Student: The target is ribonuclease VapC from Acidobacteriota: MSVGRKPSVSSPVVLDTSAIVALLDEEPGADLVRSVIFNAAISAVTLAEAYSILSKRGQDGIAALSEIRFAIEHVIPFTEDQAETAGALRGPTKHAGLSLGDRACIALAIALGVELYTADRIWATLNLPCTIKLIR

The starting nanobody, numbered sequentially, is: QVQLQESGGGLVQPGGSLRLSCAASGSIFSFNSLGWYRQDPGKGRELVALITREGRALYAGSVKGRFTISRDNAKNTVYLEMSSLKPEDTAVYYCNANRANRYLIIEDFWGQGTQVTVSS

Predicted structure:
């Protein structure tokens, strides 16, 4: 017995690396990421970070990411405008240890004016100029 | 300071088409993104489509394949071409322009809205 579900409209969102990994590893929050992945955007820097993490797992990790990559319609180049924003984010985020890759992800969400999905609870505490959605 | 004015809304039958326009009082190149949102009474505004400075378009899932956003920097205008319209597309449509500067100050500009009604 299946319950019919009206296809829901969801706005484009940005995913960070932790959200991608949560989906791949079936961590808490994976169902939420799965529900938005076909309408998600990620920074090219986030994609590079995800491949770097998963390459350490050998062929299986790369294959798993490649399948999810197919579901992600938008990989957005890291632009000069985004670089300026990522640089400006260093001061407000230094105490929380956010990397340049993290700031590139945030810069994309700011540039698009959309929500950013993450598993990293510290991001929600940073008073960032974009809406942070915790997946767990 | 920057003013946005929408036009092109109206009444249309299901399956019909409309073109919305949003004229800006200044250069639209200065914005990180331009977009269209829509709002039902009593609800928040939901994103329909956005377009980056570089011309990359992103869409809400419910409008993919039916709507097209575009920009004309020379005319300082953003467009939403809507086709295969459905009753659930009925809403007030708002133009939006968003930018952040190097000091992380976010400027977010909205038009007054234009009504789209899809009714048989």
């Amino acid at each position: 017995m299946s319950v019919g579900r009206k296809p829901s409209v969801s706005s484009p969102v940005v995913l960070d690396t932790s959200a991608i990994v949560a989906l791949l590893d079936e961590e808490p929050g994976a169902d939420l990421v799965r529900s938005v992945i076909f309408n998600a955007a990620i920074s090219a820097v986030t994609l590079a970070e995800a491949y770097s993490i998963l390459s350490k797992r050998g062929q299986d990790g790369i294959a798993a990411l490649s399948e999810i990559r197919f579901a992600i319609e938008h990989v957005i180049p890291f632009t000069e405008d985004q670089a300026e924003t990522a640089g400006a984010l260093r001061g407000p985020t230094k105490h929380a240890g956010l990397s340049l890759g993290d700031r590139a992800c945030i810069a994309l969400a700011i540039a698009l004016g959309v929500e950013l999905y993450t598993a990293d609870r510290i991001w929600a505490t940073l008073n960032l100029p974009c809406t942070i959605k915790l997946i767990r | 300071q920057v003013q946005l004015q929408e036009s092109g809304g109206g009444l249309v039958q299901p399956g019909g088409s409309l073109r919305l326009s949003c004229a800006a009082s200044g250069s639209i190149f200065s914005f990180n993104s331009l977009g269209w949102y829509r709002q039902d009474p009593g609800k928040g505004r939901e994103l329909v489509a956005l377009i980056t400075r570089e011309g990359r378009a992103l869409y809400a899932g419910s409008v993919k394949g039916r709507f097209t956003i575009s920009r004309d920097n020379a005319k300082n205008t953003v467009y939403l071409e809507m086709s295969s319209l459905k009753p659930e597309d009925t809403a007030v449509y708002y133009c939006n322009a968003n930018r952040a500067n190097r000091y992380l100050i976010i400027e977010d500009f909205w038009g007054q809205g234009t009504q789209v009604t899809v009714s048989s």

Tutor: All structures and outcomes here come from computation, not from measurement.

Student: What does the first trial, p.Asn32Lys/p.Ser33Lys/p.Leu58Val, do?

Tutor: The calculation strongly disfavors it. Originally, CDR1 meets target Ala111, with Asn32 resting against it and Ser33 hydrogen-bonding to its backbone, while Leu58 in CDR2 covers target Pro12 and His74. The variant has no reliable placement, and no single replacement can be blamed.

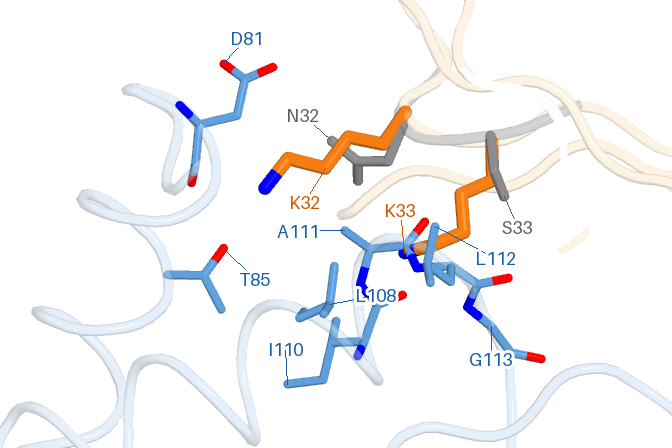
p.Asn32Lys/p.Ser33Lys overlaid on the earlier pose near target Asp81 and Ala111, with old side chains gray, new ones orange and target residues blue. In every panel, a dashed line is a polar contact in that particular model; the text follows the consensus of the predictions, so the two can differ.

Student: And p.Arg53Lys/p.Arg56Asn/p.Leu58Val/p.Arg102Asp?

Tutor: It is predicted to be very harmful. Arg53 forms a salt bridge with target Asp81, Arg56 lies against target Ile76, and Arg102 in CDR3 grazes target Glu84. The variant cannot be placed confidently. Both trials shorten Leu58 to valine, which makes that replacement a suspect.

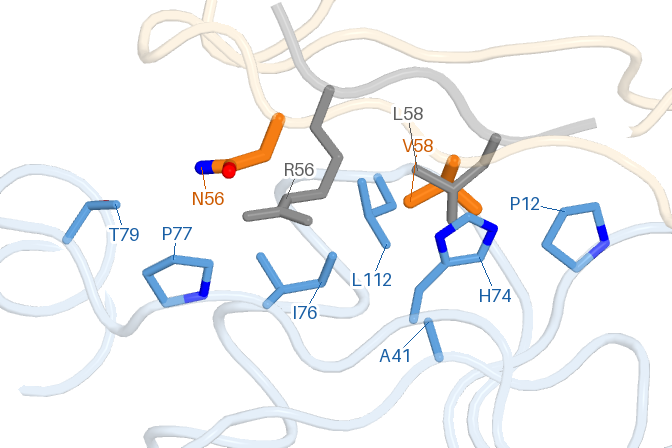
p.Arg56Asn/p.Leu58Val near target Pro12, His74 and Ile76.

Student: What about p.Ser33His alone?

Tutor: The modelled interaction gets much weaker. Serine's hydrogen bond to the backbone of target Ala111 gives way to an uncertain pose. Perhaps a rigid ring fits poorly so near the target's main chain.

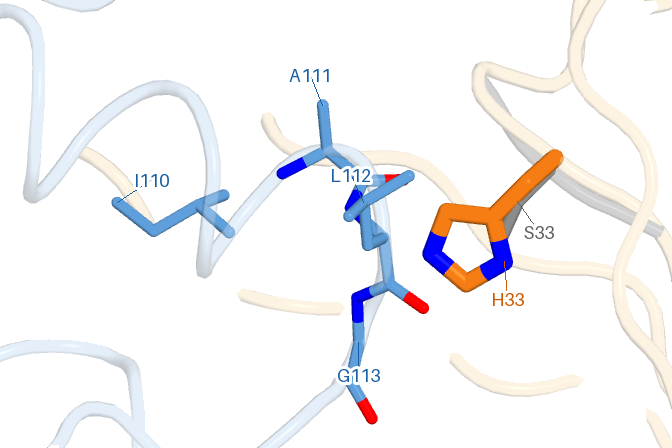
p.Ser33His overlaid on the earlier pose beside target Ala111 and Leu112.

Student: How does p.Arg56Ile fare?

Tutor: It is favored and becomes the incumbent, the best design so far. Arginine packs against target Ile76; isoleucine reaches both Ile76 and His74, and the binder's Ala57 gains a backbone hydrogen bond to that histidine. A branched, nonpolar side chain probably suits this target strand and helps CDR2 settle alongside it.

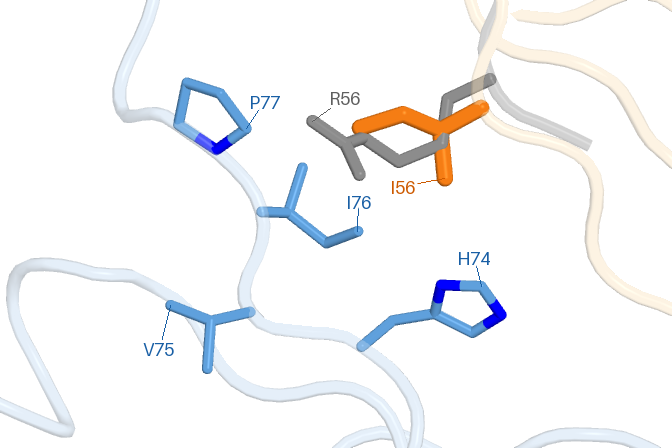
p.Arg56Ile beside target His74 and Ile76.

Student: What happens with p.Leu50Glu/p.Arg53Tyr/p.Leu58Phe?

Tutor: It is heavily disfavored. Both CDR2 leucines touch target Leu112 in the incumbent, and Arg53 pairs with target Asp81. The variant has no dependable pose. Burying glutamate against a leucine could be costly, but its effect is not isolated.

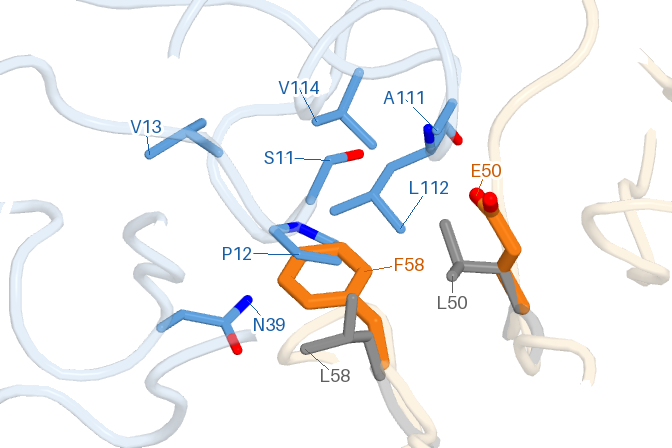
p.Leu50Glu/p.Leu58Phe overlaid on the earlier pose near target Pro12 and Leu112.

Student: And p.Tyr59Leu/p.Asn98Ser/p.Leu104Phe?

Tutor: The predicted interaction weakens sharply. Position 59 loses its backbone hydrogen bond to target Asn39, and position 98 trades light contact around target Ile110 for a brush with Arg5. Phe104 keeps leucine's contacts with target Ala88 and Leu89 and adds Pro129, so extra packing in one place does not guarantee an overall gain.

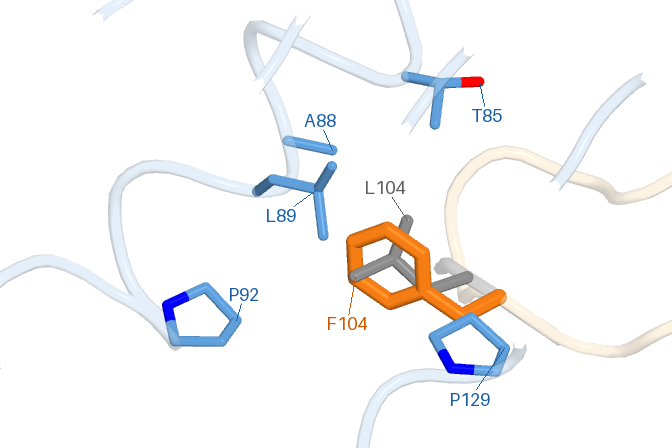
p.Leu104Phe near target Ala88, Leu89 and Pro129.

Student: What does p.Leu58Met do?

Tutor: It is predicted to be harmless, with no real gain, so the incumbent stays. Methionine keeps target Pro12 and His74 and exchanges Leu112 for Ala41, apparently an even trade of nonpolar contact.

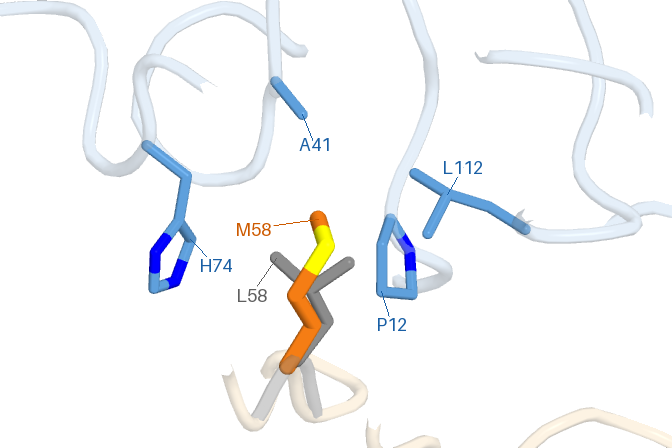
p.Leu58Met among target Pro12, Ala41, His74 and Leu112.

Student: How about p.Asn32Thr/p.Arg102Glu/p.Leu104Ile?

Tutor: The calculation disfavors it by a wide margin. Thr32 still packs against target Ala111 and adds a hydrogen bond to its backbone, while Ile104 retains target Ala88 and Leu89. However, Glu102 loses arginine's light contact with target Glu84, and the binder's Tyr59 loses its bond to target Asn39. Repulsion between the glutamates is one possible cause.

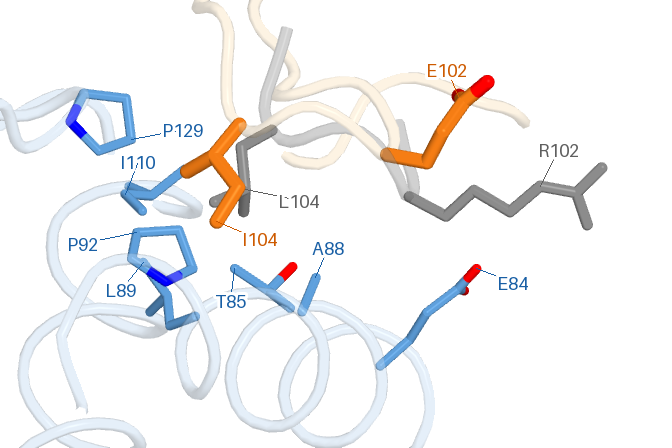
p.Arg102Glu/p.Leu104Ile near target Glu84, Ala88 and Leu89.

Student: And p.Ala100Thr?

Tutor: The prediction hardly moves, and the incumbent stands. In CDR3, alanine only skims target Thr85 and Ile110, whereas threonine packs against Ile110. There seems to be room here, but little reward for filling it.

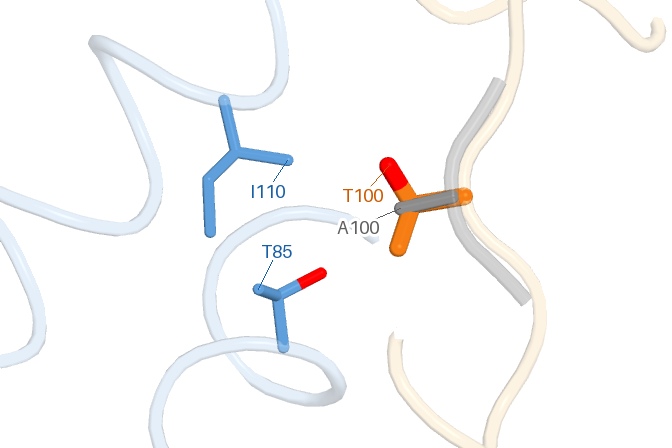
p.Ala100Thr beside target Thr85 and Ile110.

Student: What comes of p.Ser33Trp/p.Ala100Leu/p.Asp108Glu?

Tutor: A much weaker modelled interaction. The incumbent has Ser33 bonded to target Ala111, Ala100 near target Ile110 and Asp108 in a salt bridge with target Arg5; the variant has no trustworthy pose. Tryptophan at 33 echoes the histidine result, though the other replacements may contribute.

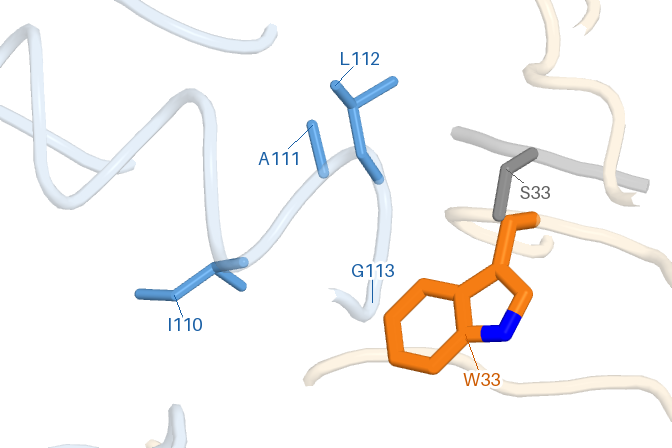
p.Ser33Trp near target Ala111 and Leu112.

Student: And p.Phe29Ser/p.Ser33Val/p.Arg53Ser/p.Asp108His?

Tutor: It is predicted to be neutral and is not kept. Val33 swaps the hydrogen bond for packing on target Ala111 and Leu112. The salt bridges to target Asp81 and Arg5 disappear, and position 29 has no lasting contact either way. Meanwhile, the binder's Asn32 shifts from target Ala111 to Asp81, and its Ile106 gains target Ile110. The lost polar contacts therefore look replaceable, at least in this combination.

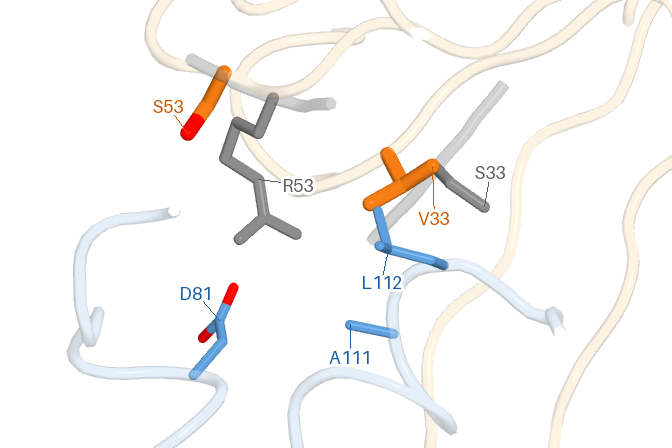
p.Ser33Val/p.Arg53Ser near target Asp81, Ala111 and Leu112.

Student: What about p.Leu58Met/p.Asn98Arg/p.Tyr103Ser?

Tutor: The modelled interaction gets stronger, and this becomes the incumbent. Met58 again trades target Leu112 for Ala41. Where Asn98 made only glancing contacts, arginine hydrogen-bonds to the backbone of target Ile110 and lies against Gly113. Position 103 has no steady contact before or after. Since Met58 alone is neutral, arginine reaching the end of that target helix is a plausible explanation, but it is not isolated.

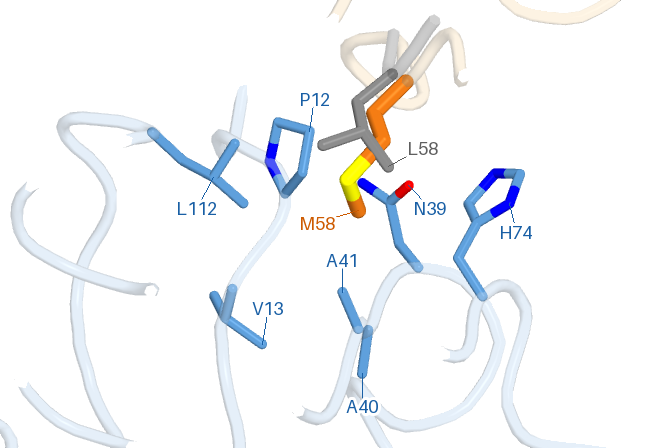
p.Leu58Met near target Pro12, Ala41 and His74.

Student: Does p.Ser30Arg change anything?

Tutor: The calculation is indifferent, so the incumbent remains. Neither side chain at this CDR1 position holds a contact with the target, which probably leaves the added charge in solvent.

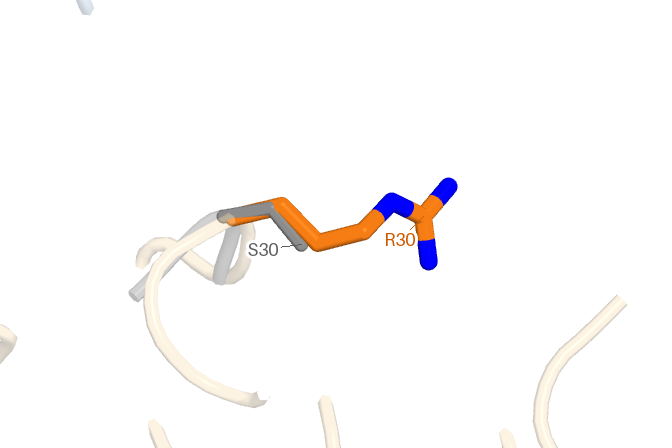
p.Ser30Arg, with no target residue close enough to be drawn.

Student: And p.Glu54Asp/p.Ala57Asp/p.Met58Lys?

Tutor: That is predicted to do severe harm. In the incumbent, Glu54 brushes target Thr79, Ala57 bonds through its backbone to target His74, and Met58 lies among target Pro12, Ala41 and His74. The variant's placement is unreliable. Lysine may put a charge into a largely nonpolar patch, and Asp57 may be repelled by target Glu73.

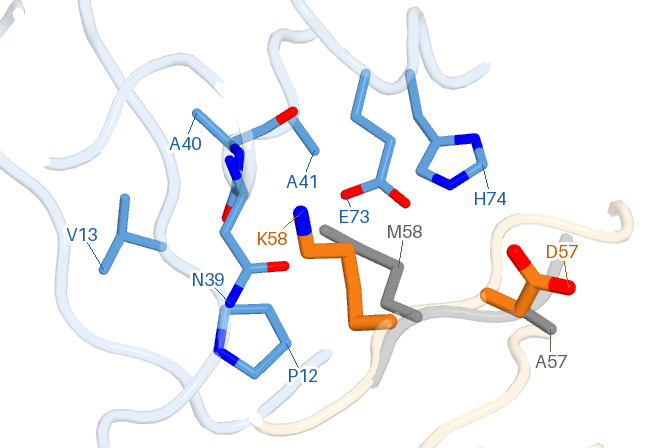
p.Ala57Asp/p.Met58Lys overlaid on the earlier pose near target Pro12, Glu73 and His74.

Student: How does p.Ser33Lys/p.Tyr59Met/p.Ala100Ile do?

Tutor: The modelled interaction is about unchanged, and the incumbent stays. Lys33 gives up the bond to target Ala111 and packs on Leu112, Met59 loses the bond to target Asn39, and Ile100 gains packing on target Ile110 and Ala111. Elsewhere, the binder gains contacts with target Ser10, Pro77 and Thr79, while its Asn32 and Arg98 lose packing. Position 33 can evidently hold a long, flexible side chain in this setting, so size alone does not explain the histidine result.

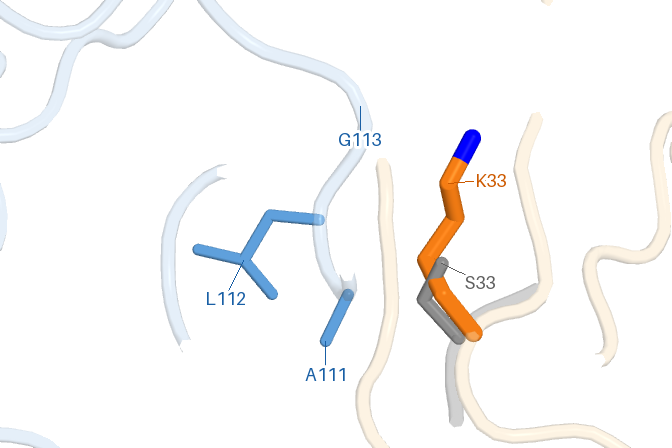
p.Ser33Lys beside target Ala111 and Leu112.

Student: And p.Leu50Ala?

Tutor: It is disfavored. Leucine packs against target Leu112, and alanine is too short to reach it. The binder's Arg53 and Glu54 gain packing on target Asp81 and Thr79 respectively, but Glu54 also comes close to Asp81's like charge. The lost hydrophobic contact is the simplest explanation.

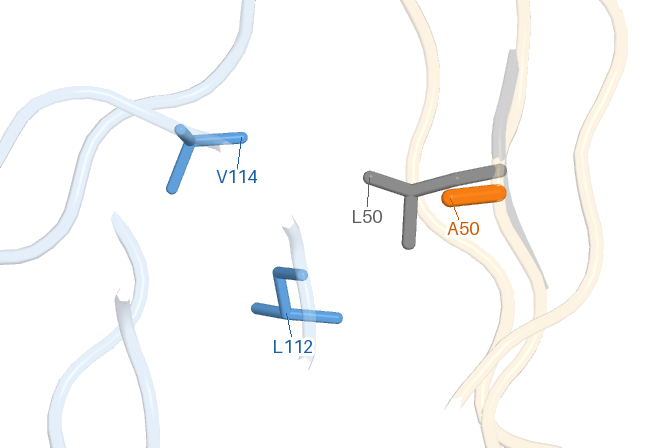
p.Leu50Ala near target Leu112 and Val114.

Student: What about p.Phe29Ser/p.Asn32Thr/p.Ile105Pro/p.Asp108Gln?

Tutor: It is predicted to be helpful and takes over as the incumbent. Thr32 packs against target Asp81 as well as Ala111, Pro105 just grazes target Pro129, and positions 29 and 108 have no stable contact before or after. The binder's Met58 gains target Ala40, its Ala100 gains Asp81, and its Ile106 moves from Pro129 to Ile110. Proline might reshape CDR3, but the credit belongs to the set.

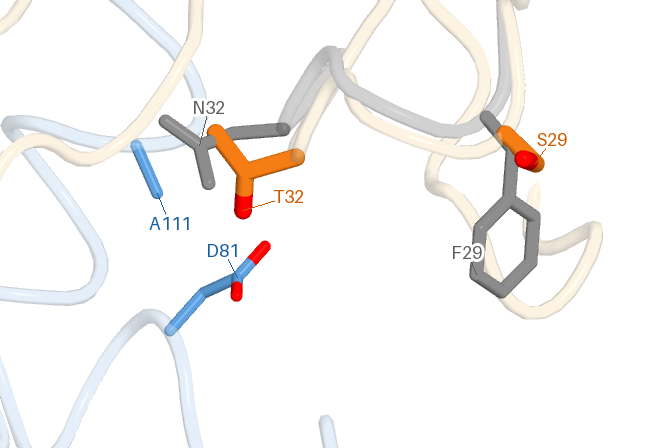
p.Phe29Ser/p.Asn32Thr with target Asp81 and Ala111.

Student: And p.Thr32Asn/p.Met58Leu/p.Arg98Lys?

Tutor: The calculation strongly disfavors it. Asn32 hydrogen-bonds to target Asp81 but loses threonine's packing, Leu58 gives up target Ala40 and Ala41, and Lys98 still touches target Gly113. The binder's Ala100 and Arg102 also lose packing on target Asp81 and Glu84. These conservative replacements seem to loosen several regions together.

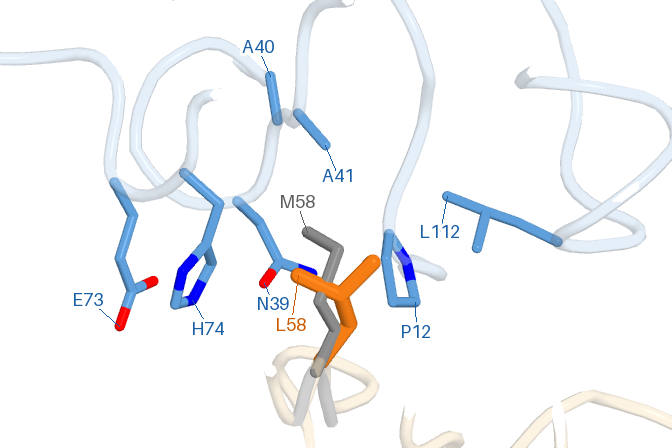
p.Met58Leu near target Pro12, Ala40, Ala41 and His74.

Student: Which design is best overall?

Tutor: The incumbent carrying p.Phe29Ser/p.Asn32Thr/p.Arg56Ile/p.Leu58Met/p.Asn98Arg/p.Tyr103Ser/p.Ile105Pro/p.Asp108Gln. Its interface is confidently modelled, and its predicted interaction is far stronger than the starting design's.

Its sequence is: QVQLQESGGGLVQPGGSLRLSCAASGSISSFTSLGWYRQDPGKGRELVALITREGIAMYAGSVKGRFTISRDNAKNTVYLEMSSLKPEDTAVYYCNARRANRSLPIEQFWGQGTQVTVSS

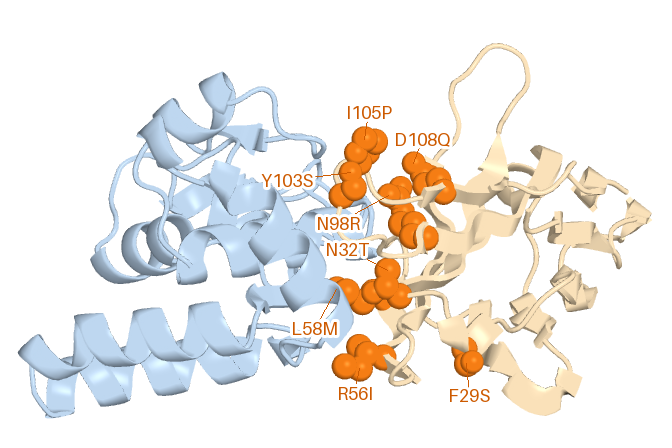
The final complex, with the target pale blue, the binder pale orange and side chains that differ from the start as orange spheres.

Student: So what does this target want from a binder?

Tutor: The predictions favor nonpolar packing from CDR2: Leu50 on target Leu112, Ile56 on target His74 and Ile76, and methionine or leucine at 58 over target Pro12 and His74. Single replacements support the first two directly. With less certainty, they favor Thr32 between target Asp81 and Ala111, Arg98 by target Gly113, Leu104 on target Ala88 and Leu89, and Ile106 on target Ile110.

Polar contacts complete the modelled interface. The backbones of Ala57 and Tyr59 bond to target His74 and Asn39, and Ser33 bonds to target Ala111. Arg53, Lys64 and Arg102 pair with target Asp81, Glu73 and Glu84, respectively, although those made by positions 33, 53 and 59 can be traded away in some combinations.

The predictions argue against histidine at 33 and against shortening Leu50 to alanine. Tryptophan at 33, charges at 50, 57 or 58, valine at 58 and acidic residues at 102 are also suspect, though each appears only alongside other replacements.